Side-chain replacements in a nanobody against beta-hydroxyacyl-ACP dehydratase

The target, beta-hydroxyacyl-ACP dehydratase: MEFTIAHDHPCLPGHFPGRPLVPGVVILERVVEAAEAAGAAPGTCWQWPQVKFLQPLLPGQTARIELDRDGRRWRFRVLHDGTPLASGELKAGGT

The starting nanobody, numbered sequentially rather than by an antibody scheme: DVQLQESGGGSVQAGGSLTLSCTASGLVSDIVVTGWYRQAPGKERELIATIWDDGYTNYKDSVQGRFIITRDNTGDNTKSTVTLQMNRLKPEDTAVYYCNTRLDGYYGNTWGQGTRVTVSS

The predicted pose of the binder on its target:
Amino acid sequence: MEFTIAHDHPCLPGHFPGRPLVPGVVILERVVEAAEAAGAAPGTCWQWPQVKFLQPLLPGQTARIELDRDGRRWRFRVLHDGTPLASGELKAGGT
Amino acid sequence: DVQLQESGGGSVQAGGSLTLSCTASGLVSDIVVTGWYRQAPGKERELIATIWDDGYTNYKDSVQGRFIITRDNTGDNTKSTVTLQMNRLKPEDTAVYYCNTRLDGYYGNTWGQGTRVTVSS
Repeated sequence: MEFTIAHDHPCLPGHFPGRPLVPGVVILERVVEAAEAAGAAPGTCWQWPQVKFLQPLLPGQTARIELDRDGRRWRFRVLHDGTPLASGELKAGGT
Repeated sequence: DVQLQESGGGSVQAGGSLTLSCTASGLVSDIVVTGWYRQAPGKERELIATIWDDGYTNYKDSVQGRFIITRDNTGDNTKSTVTLQMNRLKPEDTAVYYCNTRLDGYYGNTWGQGTRVTVSS
């Protein structure tokens, strides 16, 4: 899954005026969307055993999400142009 | 913090092989991903291979099938060595090769000094 956050996205004005970056929570929302596109049930209650942020994502940069599923556990990596931006694990709780 | 030492560069004829090594010391248990980059004369630095803390690997198309990235976990928690085995080398692989490590957090990005690889036709 790929995504880009537009420069005028509502999350950006409060995140460093003059030098906007995409907040980590926005990136994690897109990881959930990717998991749903890959077969996770909508409305899943997600746990986040591990989340690491390696480099900021800037508005206008395209990010790619890679997912690997092992049962209720999903491992994610977020990349821009091959560069690692974030990684971690999300786990589906009960239904 | 992490310190990196690269080795294994040199000259080889086309079709030959080289092995590059990147040894990390310091906070090595915190490394999330190690990557090999290269920069040919007059070109931008490009990422060619990564190995992640869970063992997942990724390769640029131009090196897929020829280059192999591995991590040596010797049980010594003070050092981590990542190698790049480069096979069937081409003159187009001529570049300075850089090792890069990334830790959790936006300030955990460390680069090696670079090691030169020259492939003669």

All structures and binding effects here come from computation, not experiment.

Is the Y56->F + L103->R candidate predicted to be worse at binding than the starting design, our first template? The nanobody's Y56 is in CDR2 and L103 in CDR3, but this template has no reliable placement on the target, so their partners are unknown.

Result: Yes, it is predicted to be worse. Removing a hydroxyl and adding a positive charge leaves the placement uncertain, so contacts offer no explanation.

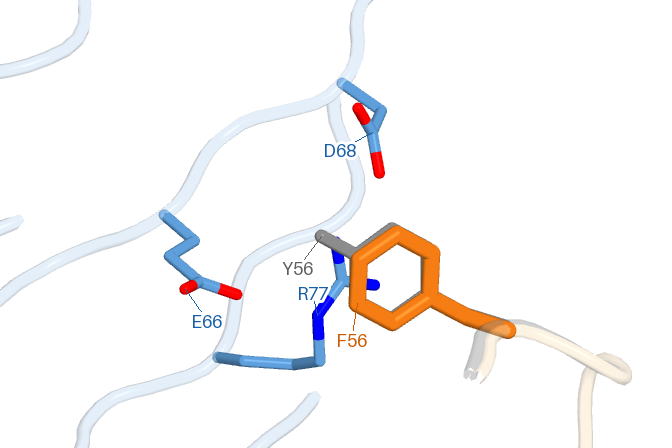
Y56->F with target E66, D68 and R77, showing the old side chain in gray, the new in orange and target residues in blue. Here and below, any dashes link polar atoms that lie close in one sampled model; the text counts only contacts that most of the models share.

Would V32->R + D54->P + D104->T leave the nanobody binding any differently from the template? These positions lie in CDR1, CDR2 and CDR3 respectively, with no established partners.

Result: Yes, more weakly in the model. The candidate trades away acidic groups and gains an arginine and a rigid proline, but it finds no dependable position and the cause stays open.

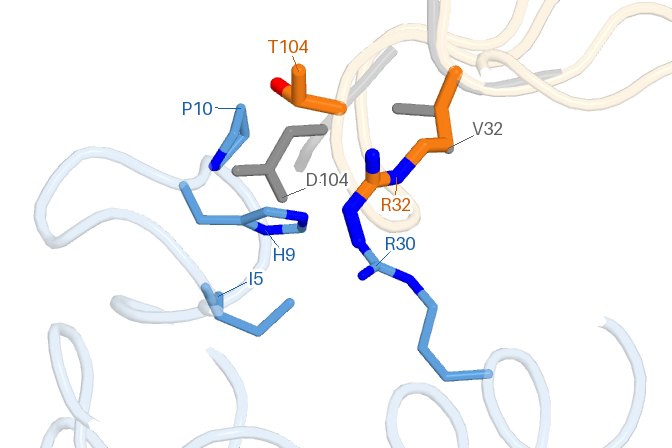
V32->R and D104->T with target I5, H9, P10 and R30, the old binder overlaid on the new pose.

Is the interaction likely to be reinforced by Y56->F + R102->Y + L103->I? The contacts of the old residues, in CDR2 and CDR3, are undefined.

Result: No, it is likely undermined. An extra aromatic ring and a reshaped aliphatic side chain in CDR3 yield no trustworthy complex to interpret, and the starting design remains the template.

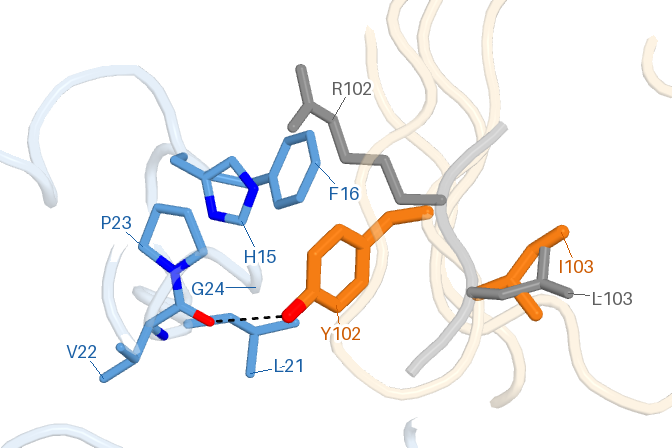
R102->Y and L103->I with target H15, F16 and L21 through G24, the old binder overlaid on the new pose.

With V33->A + N58->Y + L103->R, is the nanobody expected to become less sticky toward the target? The old residues, one in each CDR, have no assignable partners.

Result: No, it is expected to become far stickier, and all three replacements enter the template. A credible complex appears: the nanobody's A33 rests against target P84, Y58 lies on target G82, and R103 grazes target F53 and L54. A small side chain may leave room for the proline, while a flat ring can cover the exposed backbone of a glycine. No replacement can be credited alone, though L103->R was not enough when paired with Y56->F.

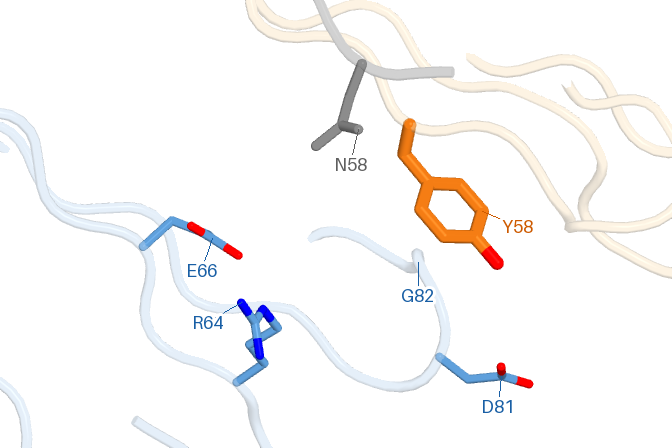
N58->Y with target R64, E66, D81 and G82.

In the model, does V32->L + R103->M tighten or loosen the complex? The template's V32 leans on target K52 and L54, while R103 only brushes target F53 and L54.

Result: It loosens the modelled complex, so the template stays. L32 and M103 keep the same partners, and the nanobody's D104 even gains a salt bridge to target K52. These contacts do not explain the decline, but they show that a new salt bridge need not mean a better design.

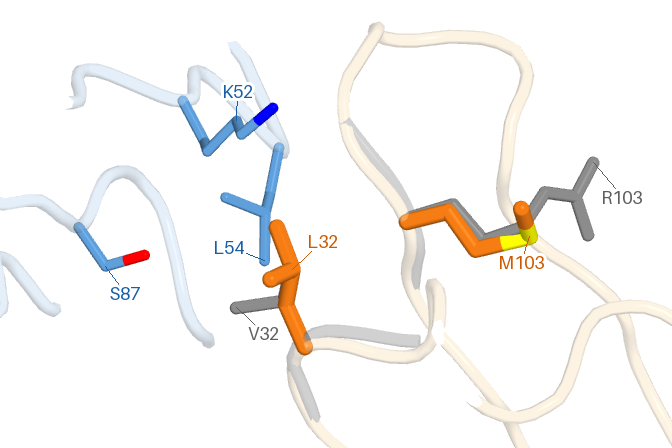
V32->L and R103->M with target K52, L54 and S87.

What happens to predicted binding with D54->V + Y56->I + Y58->R, all in CDR2? The template's D54 forms salt bridges with target R75 and R77, despite the like charge of target D68 nearby. Y56 lies against target E66 and R77, and Y58 against target G82.

Result: It likely drops sharply, and the placement becomes unreliable. Valine cannot pair with arginines, and the other replacements remove broad aromatic surfaces. Any of these losses could be responsible.

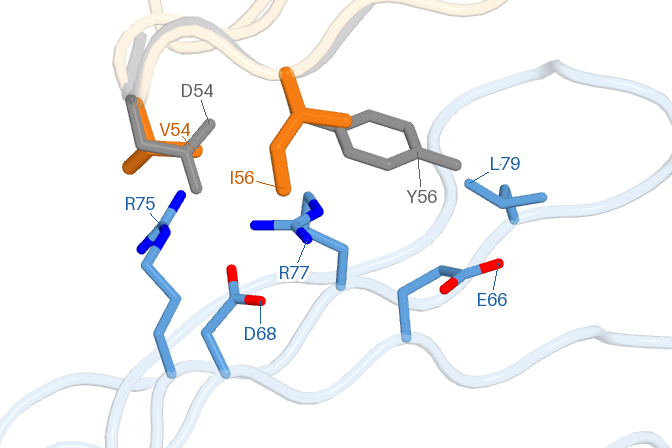
Y56->I and D54->V with target E66, D68, R75, R77 and L79, the candidate overlaid on the earlier pose.

Is the D54->N + D104->Y + G105->A candidate predicted to bind worse than the template? The nanobody's D54 pairs with target R75 and R77. In CDR3, D104 touches target K52 and hydrogen-bonds to the backbone of target F53, a strand residue that also makes a backbone-to-backbone hydrogen bond with G105.

Result: Yes, far worse in the prediction, with no settled position. Asparagine keeps aspartate's shape but lacks its charge, and larger residues at 104 and 105 may disturb the loop's close approach to the strand.

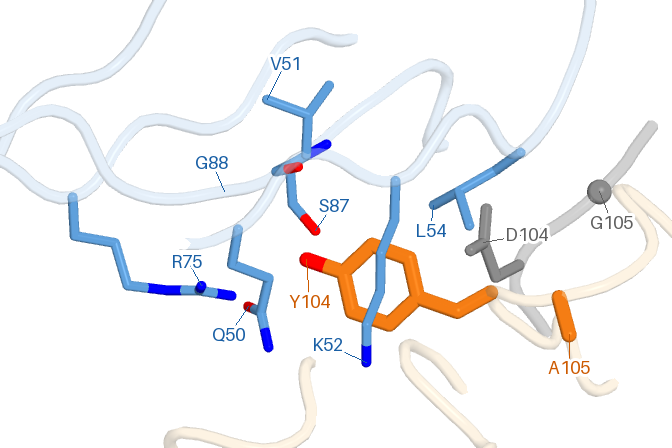
D104->Y and G105->A with target V51, K52, L54 and S87, the candidate overlaid on the earlier pose.

Would D30->S + Y56->F + R102->Y change how the nanobody binds? Its D30, in CDR1, has no lasting target contact. Y56 meets target E66 and R77, and R102 hydrogen-bonds to target Q55 while resting on target P84.

Result: Yes, it is predicted to bind more strongly, and this becomes the template. S30 stays off the interface, and F56 keeps the same partners without a hydroxyl. Y102 gives up the hydrogen bond but spreads over target L54, Q55 and P84. The nanobody's Y107 now covers target L54, Q55 and P56, while Y106 loses its contacts with target F53, L54 and Q55.

Better aromatic coverage of this largely nonpolar patch is a plausible cause, though no replacement is isolated. Y56->F and R102->Y both appeared in a losing candidate built on the starting design, so their value may depend on the surrounding residues.

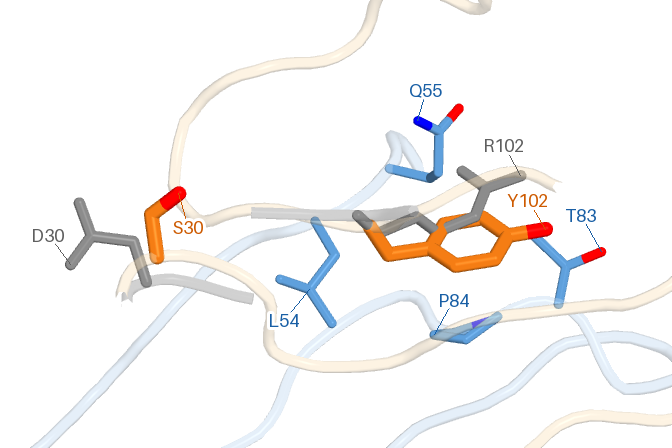
R102->Y and D30->S with target L54, Q55, T83 and P84.

Is the interaction likely to be reinforced by D54->Y + F56->W + R103->Y? The template's D54 is salt-bridged to target R75 and R77, F56 sits against target E66 and R77, and R103 skims target F53 and L54.

Result: No, it is likely undermined severely, and no convincing complex remains. Rings can stack on arginine, but tyrosine cannot supply aspartate's charge, and tryptophan may be too bulky beside it.

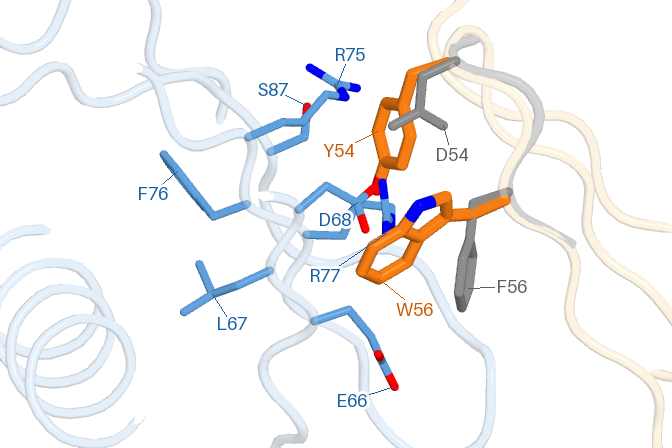
D54->Y and F56->W with target E66, D68, R75 and R77, the candidate overlaid on the earlier pose.

Does Y58->W + D104->E make the nanobody less sticky in the model? The template's Y58 covers the target loop at D81 and G82. D104 touches target K52 and hydrogen-bonds to the target's F53 backbone.

Result: No, it is modelled as stickier, and both replacements are carried forward. W58 retains the loop contacts and reaches target L79, while the nanobody's framework residue L47 gains contact with target T83. E104 stays against target K52 but loses the hydrogen bond. The larger ring may bury more nonpolar surface, although the two effects cannot be separated.

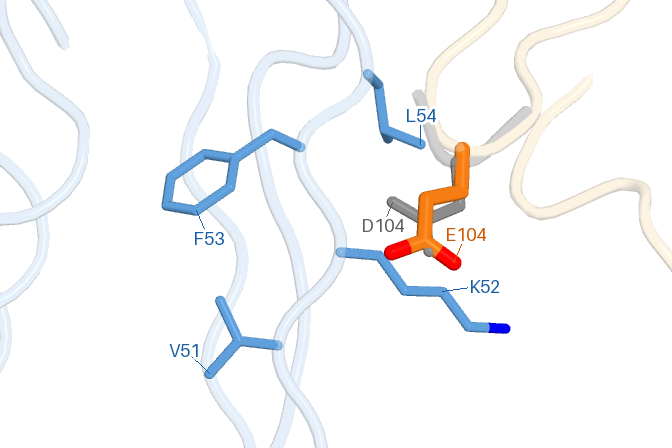
D104->E with target V51, K52, F53 and L54.

Does W58->N + E104->D + Y107->N tighten or loosen the computed complex? The template's W58 spans target L79, D81 and G82, E104 lies against target K52, and Y107 covers target L54, Q55 and P56.

Result: It loosens the computed complex greatly. N58 hydrogen-bonds to target R64 and D104 regains its bond to the target's F53 backbone, but N107 only grazes target Q55. The added polar bonds apparently cannot make up for the surface the rings covered.

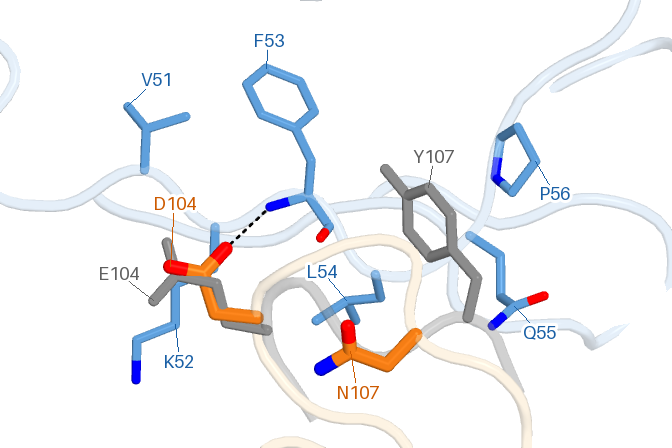
E104->D and Y107->N with target V51 through P56.

What happens to expected binding with F56->N + Y102->L + G105->I? The nanobody's F56 contacts target E66 and R77, Y102 contacts target L54, Q55 and P84, and G105 bonds backbone to backbone with target F53.

Result: It likely falls steeply, leaving the placement in doubt. Asparagine and leucine lack the flat faces of the residues they replace, and a branched isoleucine may not allow the backbone shape that glycine adopts.

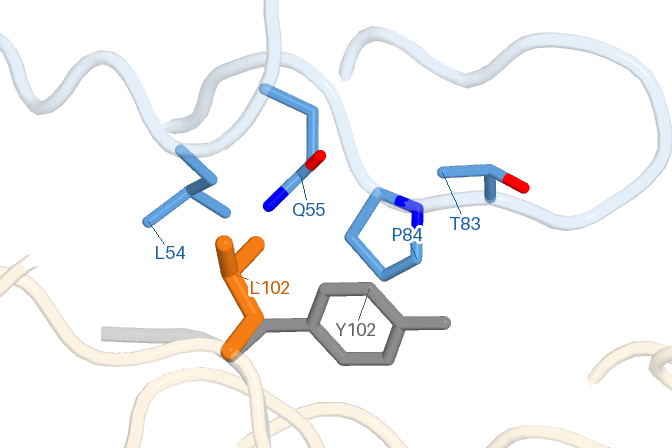
Y102->L with target L54, Q55, T83 and P84, the candidate overlaid on the earlier pose.

Is the W52->Y + Y102->V + R103->F candidate a worse binder in the model? The template's W52, in CDR2, lies across target R77, L79, P84 and S87. Y102 meets target L54, Q55 and P84, and R103 lightly touches target F53 and L54.

Result: Yes, it is modelled as much worse and cannot be placed reliably. Shrinking both residues that meet target P84 may leave gaps around it, though the change at 103 could also contribute.

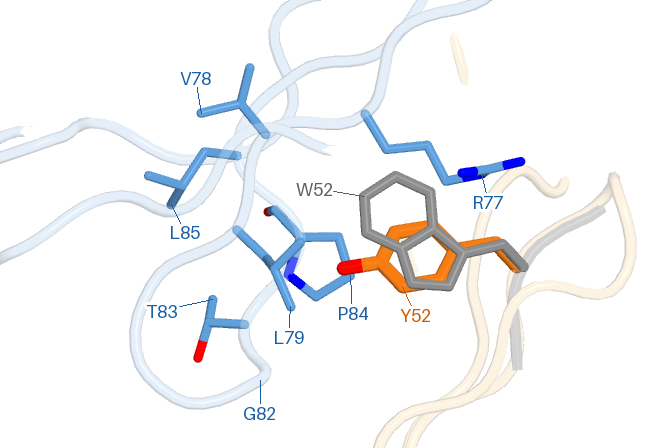
W52->Y with target R77, L79, G82 and P84, the candidate overlaid on the earlier pose.

Would T50->G + D53->E + Y102->S make any difference to binding? In the template's CDR2, T50 brushes target G82 and P84, and D53 forms a salt bridge with target R75. Y102 rests on target L54, Q55 and P84.

Result: Yes, binding is predicted to be far weaker, with no dependable arrangement. Serine offers little of tyrosine's surface, glycine may make CDR2 too flexible, and glutamate may carry its charge too far out.

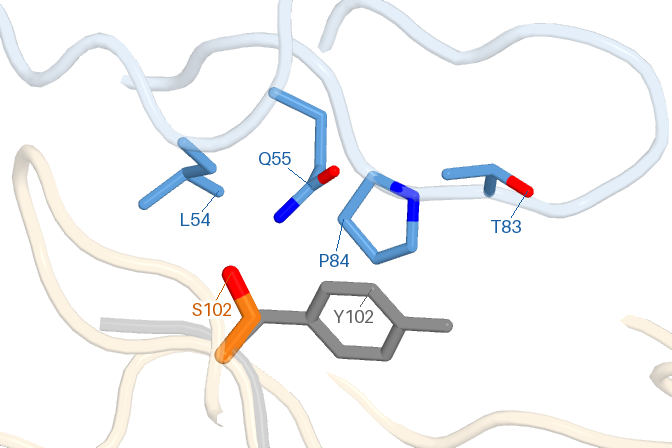
Y102->S with target L54, Q55, T83 and P84, the candidate overlaid on the earlier pose.

Is the interaction likely to be reinforced by T50->S + Y107->W? The nanobody's T50 makes only glancing contact with target G82 and P84, while Y107 lies along target L54, Q55 and P56.

Result: No, it is likely weakened a great deal, and the placement turns uncertain. Although both replacements are conservative, tryptophan may fit this loop poorly, or threonine's methyl group may support neighboring nanobody side chains.

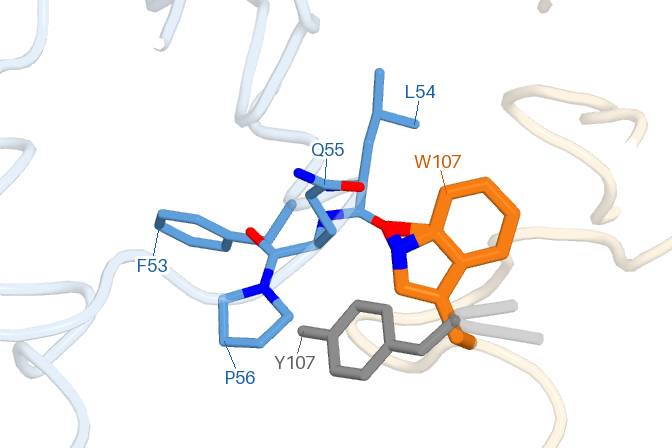
Y107->W with target F53, L54, Q55 and P56.

With F56->R + Y107->I, is the nanobody predicted to become less sticky? Its F56 lies against target E66 and R77, and Y107 against target L54, Q55 and P56.

Result: Yes, far less sticky in the prediction, with no clear docking position. Arginine might pair with target E66 but would also face the like charge of target R77. Isoleucine is nonpolar but lacks tyrosine's reach and flat face.

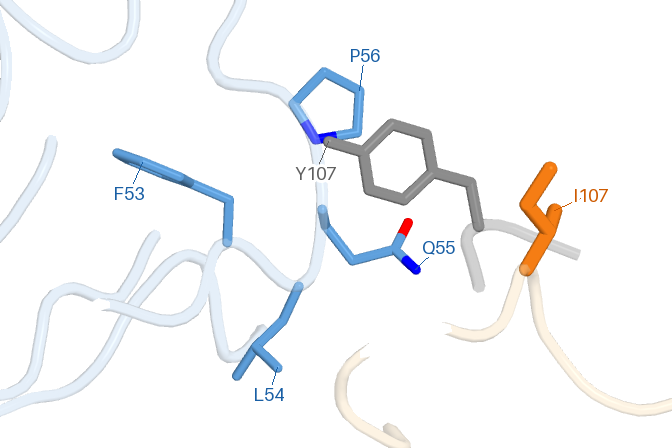
Y107->I with target F53, L54, Q55 and P56, the candidate overlaid on the earlier pose.

In the model, does D54->F + R103->N + G105->S tighten or loosen the complex? The template's D54 pairs with target R75 and R77, R103 grazes target F53 and L54, and G105 hydrogen-bonds to the target's F53 backbone.

Result: It loosens the modelled complex drastically, and no firm placement emerges. Phenylalanine removes the counter-charge to the arginines, and serine adds a side chain where there may be no room for one.

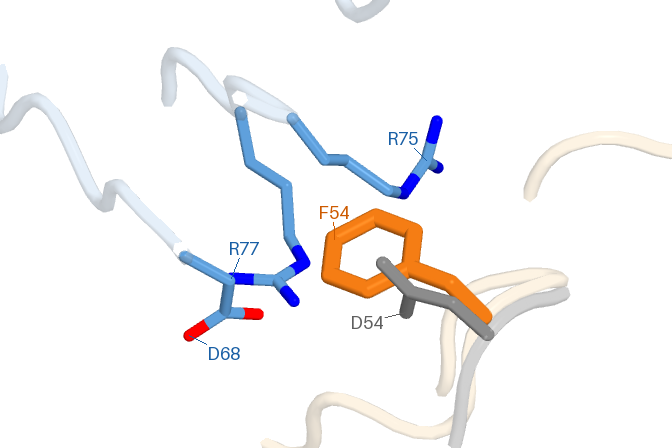
D54->F with target D68, R75 and R77, the candidate overlaid on the earlier pose.

What happens to computed binding with D53->E + Y107->V? The nanobody's D53 is salt-bridged to target R75, and Y107 covers target L54, Q55 and P56.

Result: It likely goes down a long way, and the complex becomes ill-defined. Valine may be too short to cover the loop, and glutamate may misplace the charge. The template is kept.

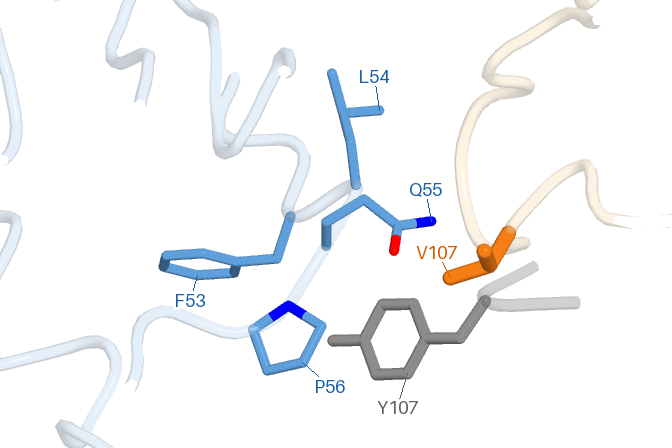
Y107->V with target F53, L54, Q55 and P56, the candidate overlaid on the earlier pose.

The best design overall is the Y58->W + D104->E candidate, which has a confidently modelled interface and is predicted to bind far better than the start. In total it carries D30->S + V33->A + Y56->F + N58->W + R102->Y + L103->R + D104->E.

Its sequence: DVQLQESGGGSVQAGGSLTLSCTASGLVSSIVATGWYRQAPGKERELIATIWDDGFTWYKDSVQGRFIITRDNTGDNTKSTVTLQMNRLKPEDTAVYYCNTYREGYYGNTWGQGTRVTVSS

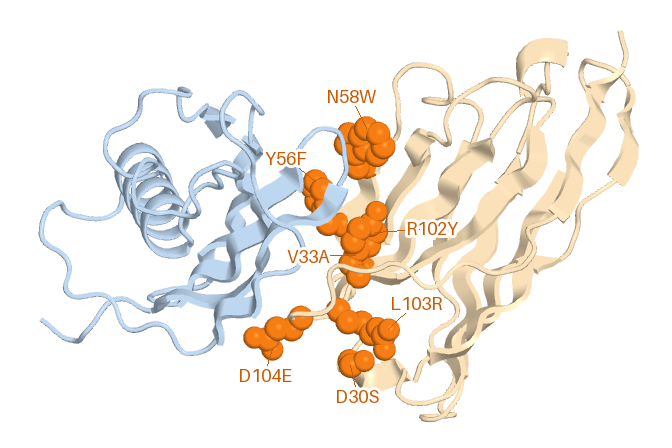
The whole final complex, with the target pale blue, the nanobody pale orange and side chains that differ from the start as orange spheres.

What does this target want from a binder? Every candidate combines replacements, so preferences at single positions are inferences. The predictions favor aromatic coverage of the target's strands and adjoining loops. In CDR2, that means W52 over target R77, L79, P84 and S87, F56 against target E66 and R77, and W58 across target L79, D81 and G82. In CDR3, it means Y102 between target L54, Q55 and P84, and Y107 along target L54 through P56.

They also favor short acidic side chains at nanobody positions 53 and 54, facing target R75 and R77, an acidic residue at 104 beside target K52, and glycine at 105 for backbone pairing with target F53. Nonpolar nanobody residues complete the fit: V32 on target L54, a small A33 on target P84, and L47 on target G82 and T83.

The predictions argue against removing the charge at 54, adding a side chain at 105, or trading the interface rings for small, aliphatic or charged residues. Extra bulk is no general remedy either: tryptophan belongs to the best design at 52 and 58, but appears only in losing candidates at 56 and 107.